# Side-chain replacements in a minibinder against a tail completion protein

The starting design is a helical minibinder of 63 residues that lays its third helix across the β-strands of a tail completion protein, while its first helix touches a neighbouring loop. The structures and binding effects described here are all inferred by computation, not observed in experiments.

Target sequence: MTRKDLQDALVEETRELLKDVWVKNPAGEETGVKVFPQRLPEISEDDADETKLFPYAIVRLGDSLTEDDNDPWHVTVDWLLGVRDNSVDGQGHIHILTMIERITNRFIAEPWLNKIYRADQRITTALQDEDTYPFYFGGVEITFSIPKTGRRDEYA

Starting binder sequence: QDLVERVKKIMKSMAEDEEEYEELYSIFEEIIEKVDEDNPEAIFALVMQALIILWLRRKRRKQ

Modelled complex:
Amino acid sequence: MTRKDLQDALVEETRELLKDVWVKNPAGEETGVKVFPQRLPEISEDDADETKLFPYAIVRLGDSLTEDDNDPWHVTVDWLLGVRDNSVDGQGHIHILTMIERITNRFIAEPWLNKIYRADQRITTALQDEDTYPFYFGGVEITFSIPKTGRRDEYA
Amino acid sequence: QDLVERVKKIMKSMAEDEEEYEELYSIFEEIIEKVDEDNPEAIFALVMQALIILWLRRKRRKQ
């Protein structure tokens, strides 16, 4: 499953990229970014801390497109980022900016992942920090080229 | 209620026109029907994820 393999590789890469991003929870403890494929996990209705999922990064597979037999699959990937920062200084968006820059700089510097997947040059980012205190959100969108399954004619 | 007002304000700031606002609002209503109303932070997180996806797609088209 080539698209799932891309998602798995991006989840692992994202964990590495964000491993030193720390955000204090409401109890004052430093927490690391939790990386999830496709969506947030279900939250128990009895969970006293509804924000245990923060800070998070979701690696979401989007639309796929291929133009013809000679064209690879082009798969859209969205990173969906969320943090909670109860600090009243209103600067919690800085965590989101750091996460965006880590992800974007990685693929600007080296568009290839695992020598198999190639990020397109177009990178779209978003920051949503208006009227969401204590929550801050953002995103990154990159399209990847992935190979089609099958042998090349040169070995036929 | 307070959550609803905050989300509406955000949707207005993100939408470029009334059609886009109605699209965002219909997504919001779909989410609140499916999520337990006793968990407002989860509703907010899910709604914001949907809004960010739409925002990213719009920015991509304008580039």
């Amino acid at each position: 499953m080539t698209r799932k393999d891309l998602q798995d590789a991006l989840v692992e890469e994202t964990r590495e990229l964000l491993k030193d991003v720390w955000v204090k929870n409401p109890a004052g403890e430093e927490t690391g970014v939790k990386v999830f494929p496709q969506r947030l996990p279900e939250i128990s209705e009895d969970d006293a801390d509804e924000t245990k999922l923060f800070p998070y990064a979701i690696v979401r597979l989007g639309d796929s497109l291929t133009e013809d037999d000679n064209d690879p699959w082009h798969v859209t990937v969205d990173w969906l980022l969320g943090v909670r920062d109860n600090s009243v200084d209103g600067q919690g968006h800085i965590h989101i900016l750091t996460m965006i820059e880590r992800i974007t700089n990685r693929f600007i510097a080296e568009p290839w992942l695992n020598k198999i997947y190639r990020a397109d040059q177009r990178i779209t980012t978003a920051l949503q920090d208006e009227d969401t205190y204590p929550f801050y959100f953002g995103g990154v969108e990159i399209t990847f080229s992935i190979p089609k399954t099958g042998r090349r004619d040169e070995y036929a | 209620q307070d959550l609803v007002e905050r989300v509406k304000k955000i949707m207005k700031s993100m939408a470029e026109d009334e059609e886009e606002y109605e699209e965002l609002y219909s997504i919001f209503e779909e989410i609140i029907e499916k999520v337990d109303e006793d968990n407002p932070e989860a509703i907010f997180a899910l709604v914001m994820q949907a809004l960010i996806i739409l925002w990213l797609r719009r920015k991509r088209r304008k580039q």

Binder Phe44, Met48 and Ile52 cover target Phe137, and binder Leu56 rests on the strands around target Ala126 and Gly139. Nearby, binder Arg60 forms a salt bridge with target Glu141. Each candidate is built from and compared with the template, meaning the best design so far.

## Lys9His/Lys59His

Binder Lys9 has no steady target contact, whereas Lys59 lies against target Thr124 and hydrogen-bonds to the Thr125 backbone. Replacing both with histidine is expected to leave affinity about the same. His9 also stays clear of the target and His59 only grazes Thr124, suggesting that the lysine's hydrogen bond is dispensable. The template is retained.

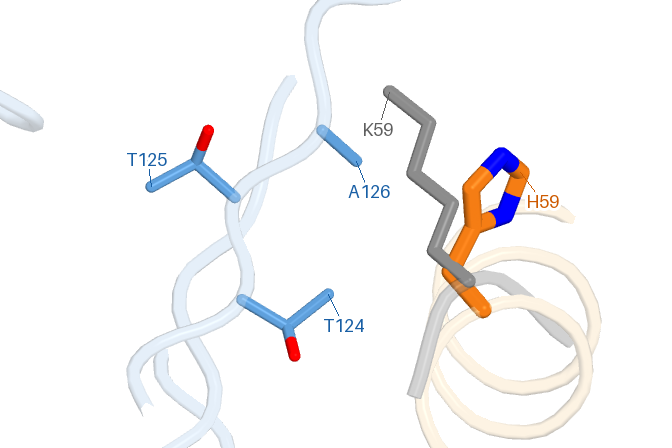
Lys59His beside target Thr124, Thr125 and Ala126, with the old side chain in gray, the new one in orange and target residues in blue. Throughout, dashed lines are the polar contacts of just the one model drawn; the discussion ignores those that don't recur across predictions.

## Glu41Met/Gln63Met

Binder Glu41 contacts target Phe135, and the terminal Gln63 contacts target Arg122. The two methionines are expected to reduce affinity and are not kept. The candidate cannot be placed reliably on the target, so contacts offer no explanation.

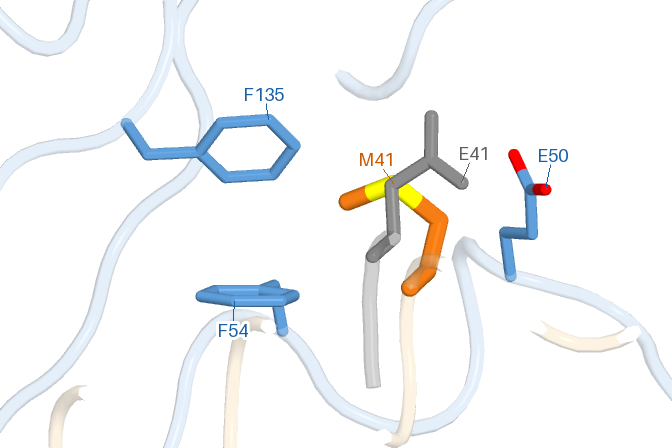
Glu41Met with target Glu50, Phe54 and Phe135.

## Gln49Asn

Binder Gln49 sits in the middle of the interface, touching target Leu40, Ile58 and Leu80 and hydrogen-bonding to Tyr56. Shortening it to asparagine is expected to enhance affinity greatly, and this candidate becomes the template. Asn49 keeps the hydrogen bond and the Leu80 contact, and now nestles against Tyr56 itself. The shorter side chain probably supplies the same polar group with less crowding and less flexibility to lose on binding.

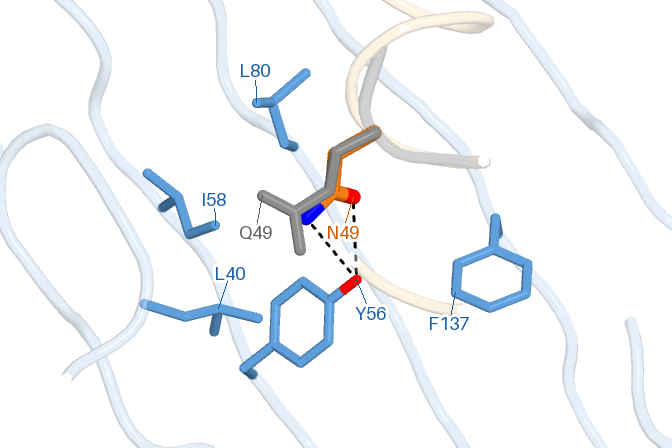
Gln49Asn among target Leu40, Tyr56, Ile58, Leu80 and Phe137.

## Glu41Phe/Ile53Ala

In this template, binder Glu41 touches target Phe135 and the like-charged Glu50, while Ile53 meets target Arg60 and Leu80. Affinity is expected to fall with this pair, so the template stands. Phe41 contacts only Phe135, and Ala53 scarcely reaches target Asp78 and Leu80. Lost packing at position 53 may outweigh any relief of charge repulsion, although the two effects cannot be separated.

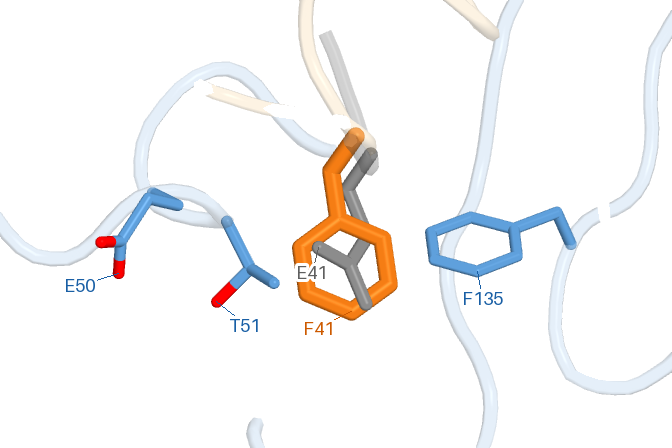
Glu41Phe near target Glu50, Thr51 and Phe135.

## Trp55Phe

Binder Trp55 leans on target Ala126. No appreciable change in affinity is expected with phenylalanine, and the template is unchanged. Phe55 makes the same contact, so tryptophan's larger ring seems to add little.

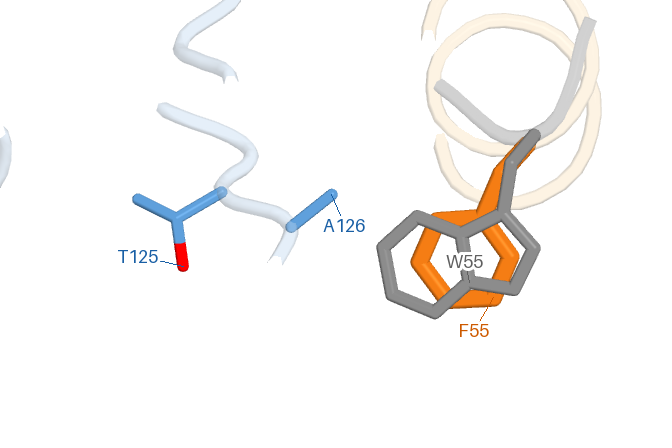
Trp55Phe beside target Thr125 and Ala126.

## Lys59Val/Arg60Tyr

Binder Lys59 contacts target Thr124, and binder Arg60 pairs with target Glu141. Together, the replacements are expected to reduce affinity and are dropped. Val59 just brushes target Ala126, while Tyr60 touches Asp78, Thr124 and Glu141 and hydrogen-bonds to the backbone of Gly139 and Val140. These gains may not repay the lost salt bridge and the reduced packing of binder Ile52 and Leu56.

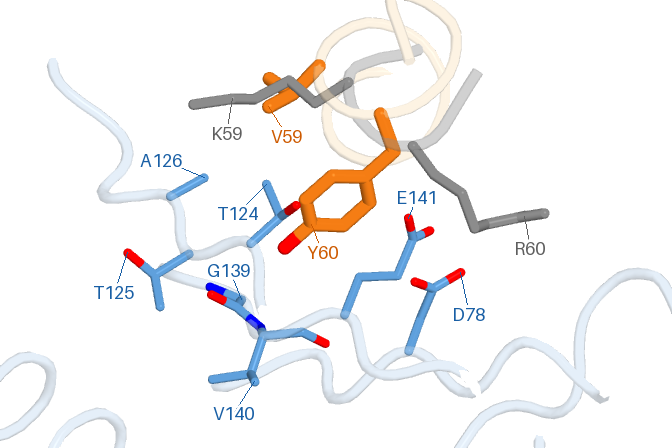
Lys59Val/Arg60Tyr near target Asp78, Thr124, Ala126, Gly139, Val140 and Glu141, with the old binder laid onto the new pose.

## Ile53Val/Trp55Leu

Binder Ile53 lies against target Arg60 and Leu80, and Trp55 against target Ala126. This candidate is expected to enhance affinity, and both replacements are carried forward. Val53 preserves the isoleucine's contacts, whereas Leu55 only skims Ala126. Smaller side chains may let the helix settle more easily, but the contacts do not explain the gain or show which replacement provides it.

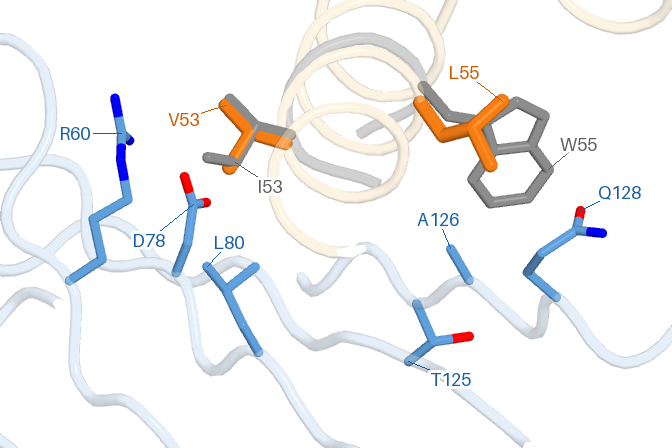
Ile53Val/Trp55Leu with target Arg60, Leu80 and Ala126.

## Arg6His/Met48His

Binder Arg6 hydrogen-bonds to the backbone of target Asp131 and Tyr133, and Met48 covers target Gln128 and Phe137. Reduced affinity is expected from the two histidines, which are discarded. His6 loses the hydrogen bonds, probably because it lacks arginine's reach. His48 retains the methionine's contacts and adds target Thr132, but its polar ring may suit Phe137 less well.

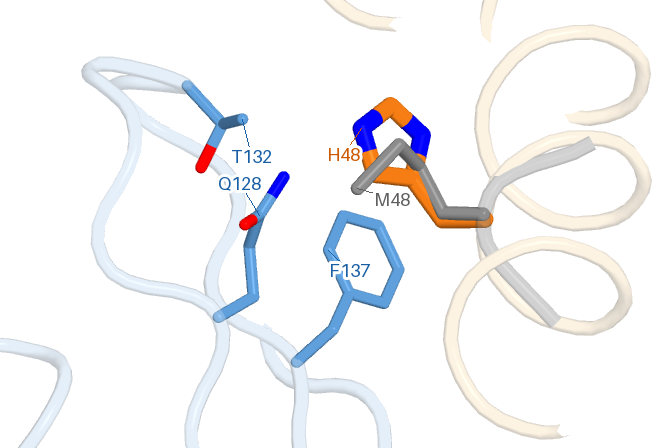
Met48His with target Gln128, Thr132 and Phe137.

## Ala45Lys/Leu56Asn

Binder Ala45 faces target Phe54 and Tyr56. Binder Leu56 spans target Asp78, Thr124 to Ala126, and Gly139 to Glu141. The pair is expected to reduce affinity sharply and is not adopted. No dependable binding arrangement emerges. A long, charged lysine may not fit against the aromatic rings, and asparagine lacks leucine's nonpolar surface, so either could be responsible.

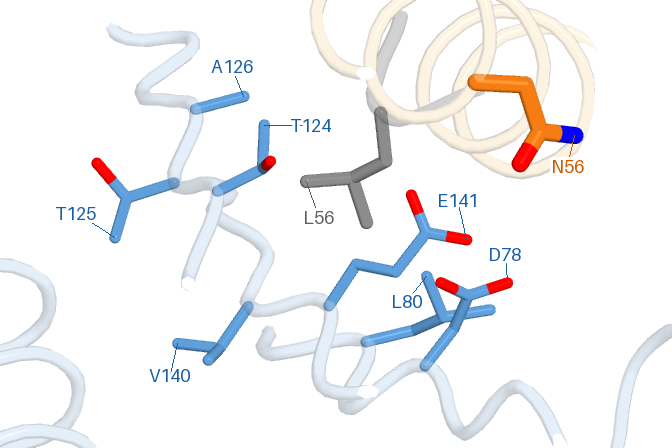
Leu56Asn with target Asp78, Thr124, Ala126, Val140 and Glu141.

## Glu41Arg/Lys59Met

Binder Glu41 touches target Glu50 and Phe135, while Lys59 engages target Thr124 and the Thr125 backbone. Here the expected reduction in affinity is large, and the template stays. Arg41 forms a salt bridge with Glu50, but it leaves Phe135 and approaches the like-charged target Arg84. Met59 keeps only the Thr124 contact. Since the earlier histidine at position 59 was tolerated, Arg41 is the likelier cause, perhaps trading one repulsion for another while giving up packing.

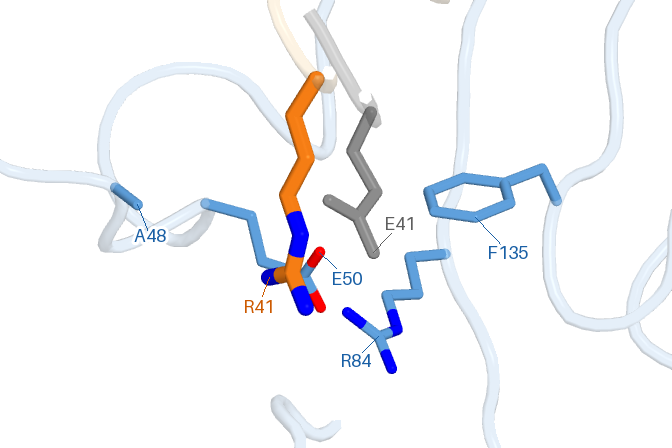
Glu41Arg among target Glu50, Arg84 and Phe135.

## Ile52Met/Lys59Leu

Binder Ile52 contacts target Leu80, Phe137 and Gly138, and Lys59 again meets target Thr124 and Thr125. Affinity is expected to hold roughly steady, so neither replacement is taken up. Met52 exchanges Phe137 for target Ala126 and Gly139, apparently an even trade of packing. Leu59 rests on Thr124 without a hydrogen bond, further suggesting that this bond matters little.

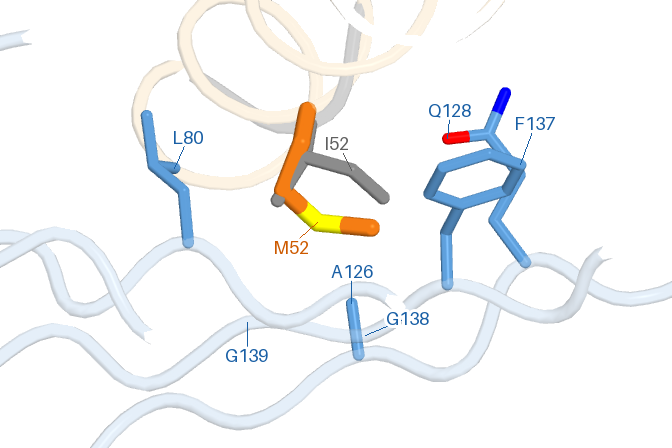
Ile52Met with target Leu80, Ala126, Phe137, Gly138 and Gly139.

## Lys62Gly

Binder Lys62, at the end of the third helix, makes no lasting target contact. Glycine is expected to have little effect on affinity, and the template remains. Gly62 is equally detached, and its flexibility probably costs little so near the terminus.

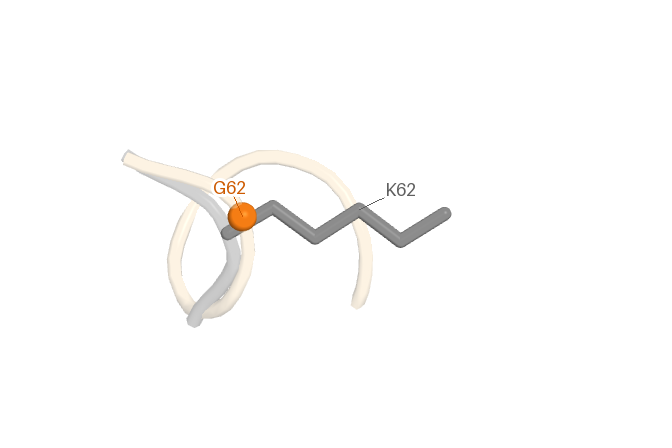
Lys62Gly, with no target residue close enough to be drawn.

## Asn49Asp

Binder Asn49 hydrogen-bonds to target Tyr56 and lies against Tyr56 and Leu80. With aspartate, expected affinity is essentially unchanged, and asparagine is retained. Asp49 reproduces these contacts. Both short side chains can accept a hydrogen bond, so length appears to matter more than charge here.

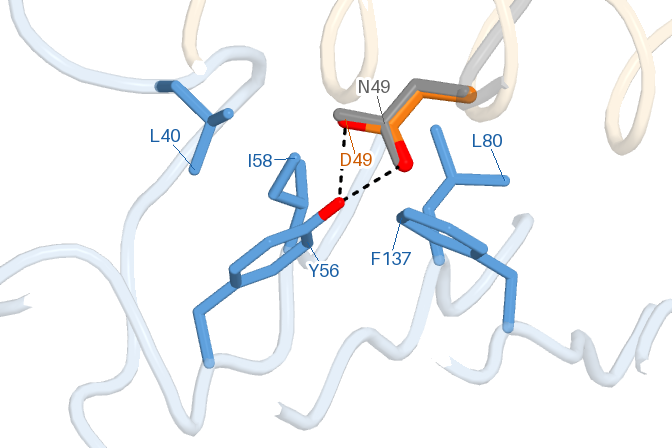
Asn49Asp among target Leu40, Tyr56, Ile58, Leu80 and Phe137.

## Val7Ala/Glu41Ile

Binder Val7 has no steady target contact, while Glu41 adjoins target Glu50 and Phe135. Enhanced affinity is expected for this pair, which enters the template. Ala7 stays off the target, and Ile41 contacts Glu50, Phe135 and now Phe54, which binder Ala45 no longer touches. The first helix also gains contacts, with Leu3 on target Phe135 and Ile10 and Ser13 at target Glu130. A compact, branched hydrophobic side chain may suit the two phenylalanines, although Ala7 could contribute by adjusting the first helix.

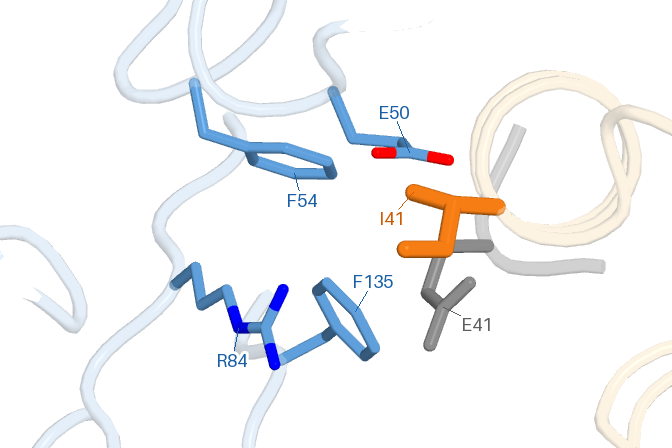
Glu41Ile among target Glu50, Phe54, Arg84 and Phe135.

## Leu56Gly

Binder Leu56 covers target Asp78 and the strand segments Thr124 to Ala126 and Gly139 to Glu141. Glycine is expected to reduce affinity severely, so leucine stays. The candidate has no well-defined placement on the target. Removing the side chain probably strips away an anchor and may also destabilize the helix.

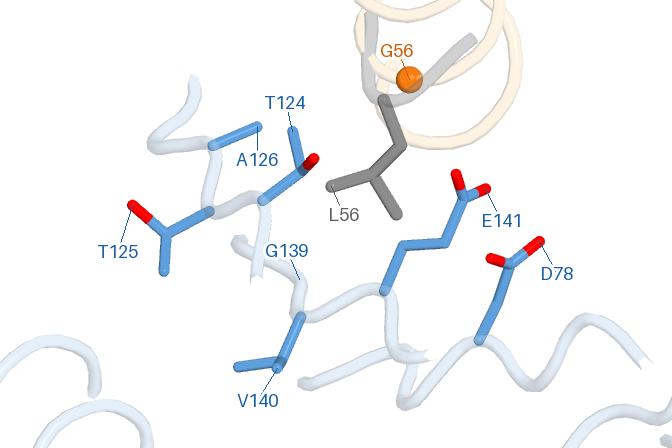
Leu56Gly near target Asp78, Thr124, Ala126, Gly139 and Glu141, with the candidate laid onto the earlier design's pose.

## Ile41Glu/Ala42His

Binder Ile41 contacts target Glu50, Phe54 and Phe135, and Ala42 lightly touches target Leu53. A steep reduction in affinity is expected, and the template is kept. The binder shifts, leaving Glu41 without a steady contact and His42 hydrogen-bonded to target Glu141. The first helix loses its contacts with target Glu130 and its hydrogen bond to Asp131. Earlier templates held their position with Glu41, so the bulk of His42 may drive the movement.

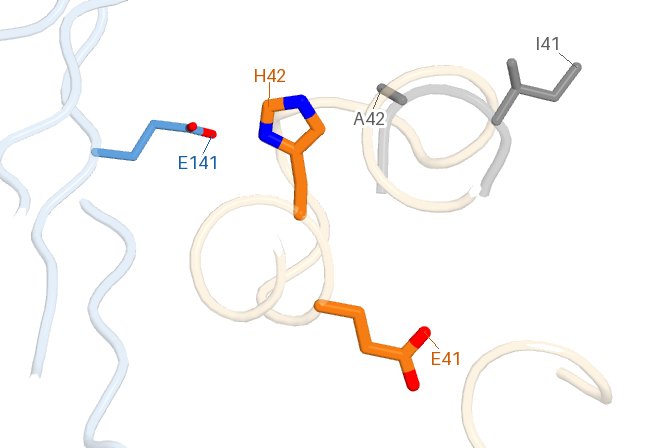
Ile41Glu/Ala42His with target Glu141, with the old binder laid onto the new pose.

## The resulting design

The best design carries Val7Ala/Glu41Ile/Gln49Asn/Ile53Val/Trp55Leu. Its interface is predicted with confidence, and it is expected to have much higher affinity than the starting design.

Final binder sequence: QDLVERAKKIMKSMAEDEEEYEELYSIFEEIIEKVDEDNPIAIFALVMNALIVLLLRRKRRKQ

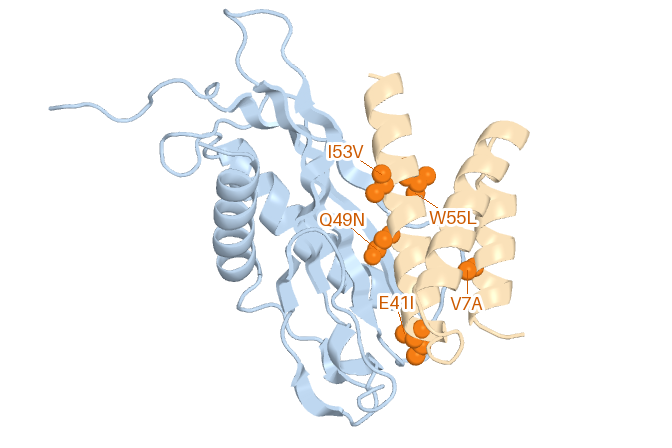
The final complex, with the target in pale blue, the binder in pale orange and side chains that differ from the start as orange spheres.

## What the target wants

The predictions favor a closely fitted, mostly hydrophobic third helix. Single replacements give the clearest guidance: binder position 49 wants a short hydrogen-bonding side chain, Asn or Asp, at target Tyr56, and position 56 wants leucine's bulk over the strands.

Paired replacements suggest isoleucine at binder position 41, against target Phe54 and Phe135, and valine at position 53, against target Leu80. They also favor keeping Met48 on target Phe137 and a hydrophobic Ile or Met at position 52. Binder Phe44 packs alongside but is untested. At the edges, binder Arg6 and Arg60 appear worth keeping for their bonds to the target's loop backbone and Glu141, while positions 9, 55, 59 and 62 tolerate some change.

The predictions argue against glycine at binder position 56 and, less directly, against asparagine there, charge at position 41, alanine at 53, and large polar side chains at 42 or 45. An added salt bridge or hydrogen bond is not expected to help when it comes at the cost of packing.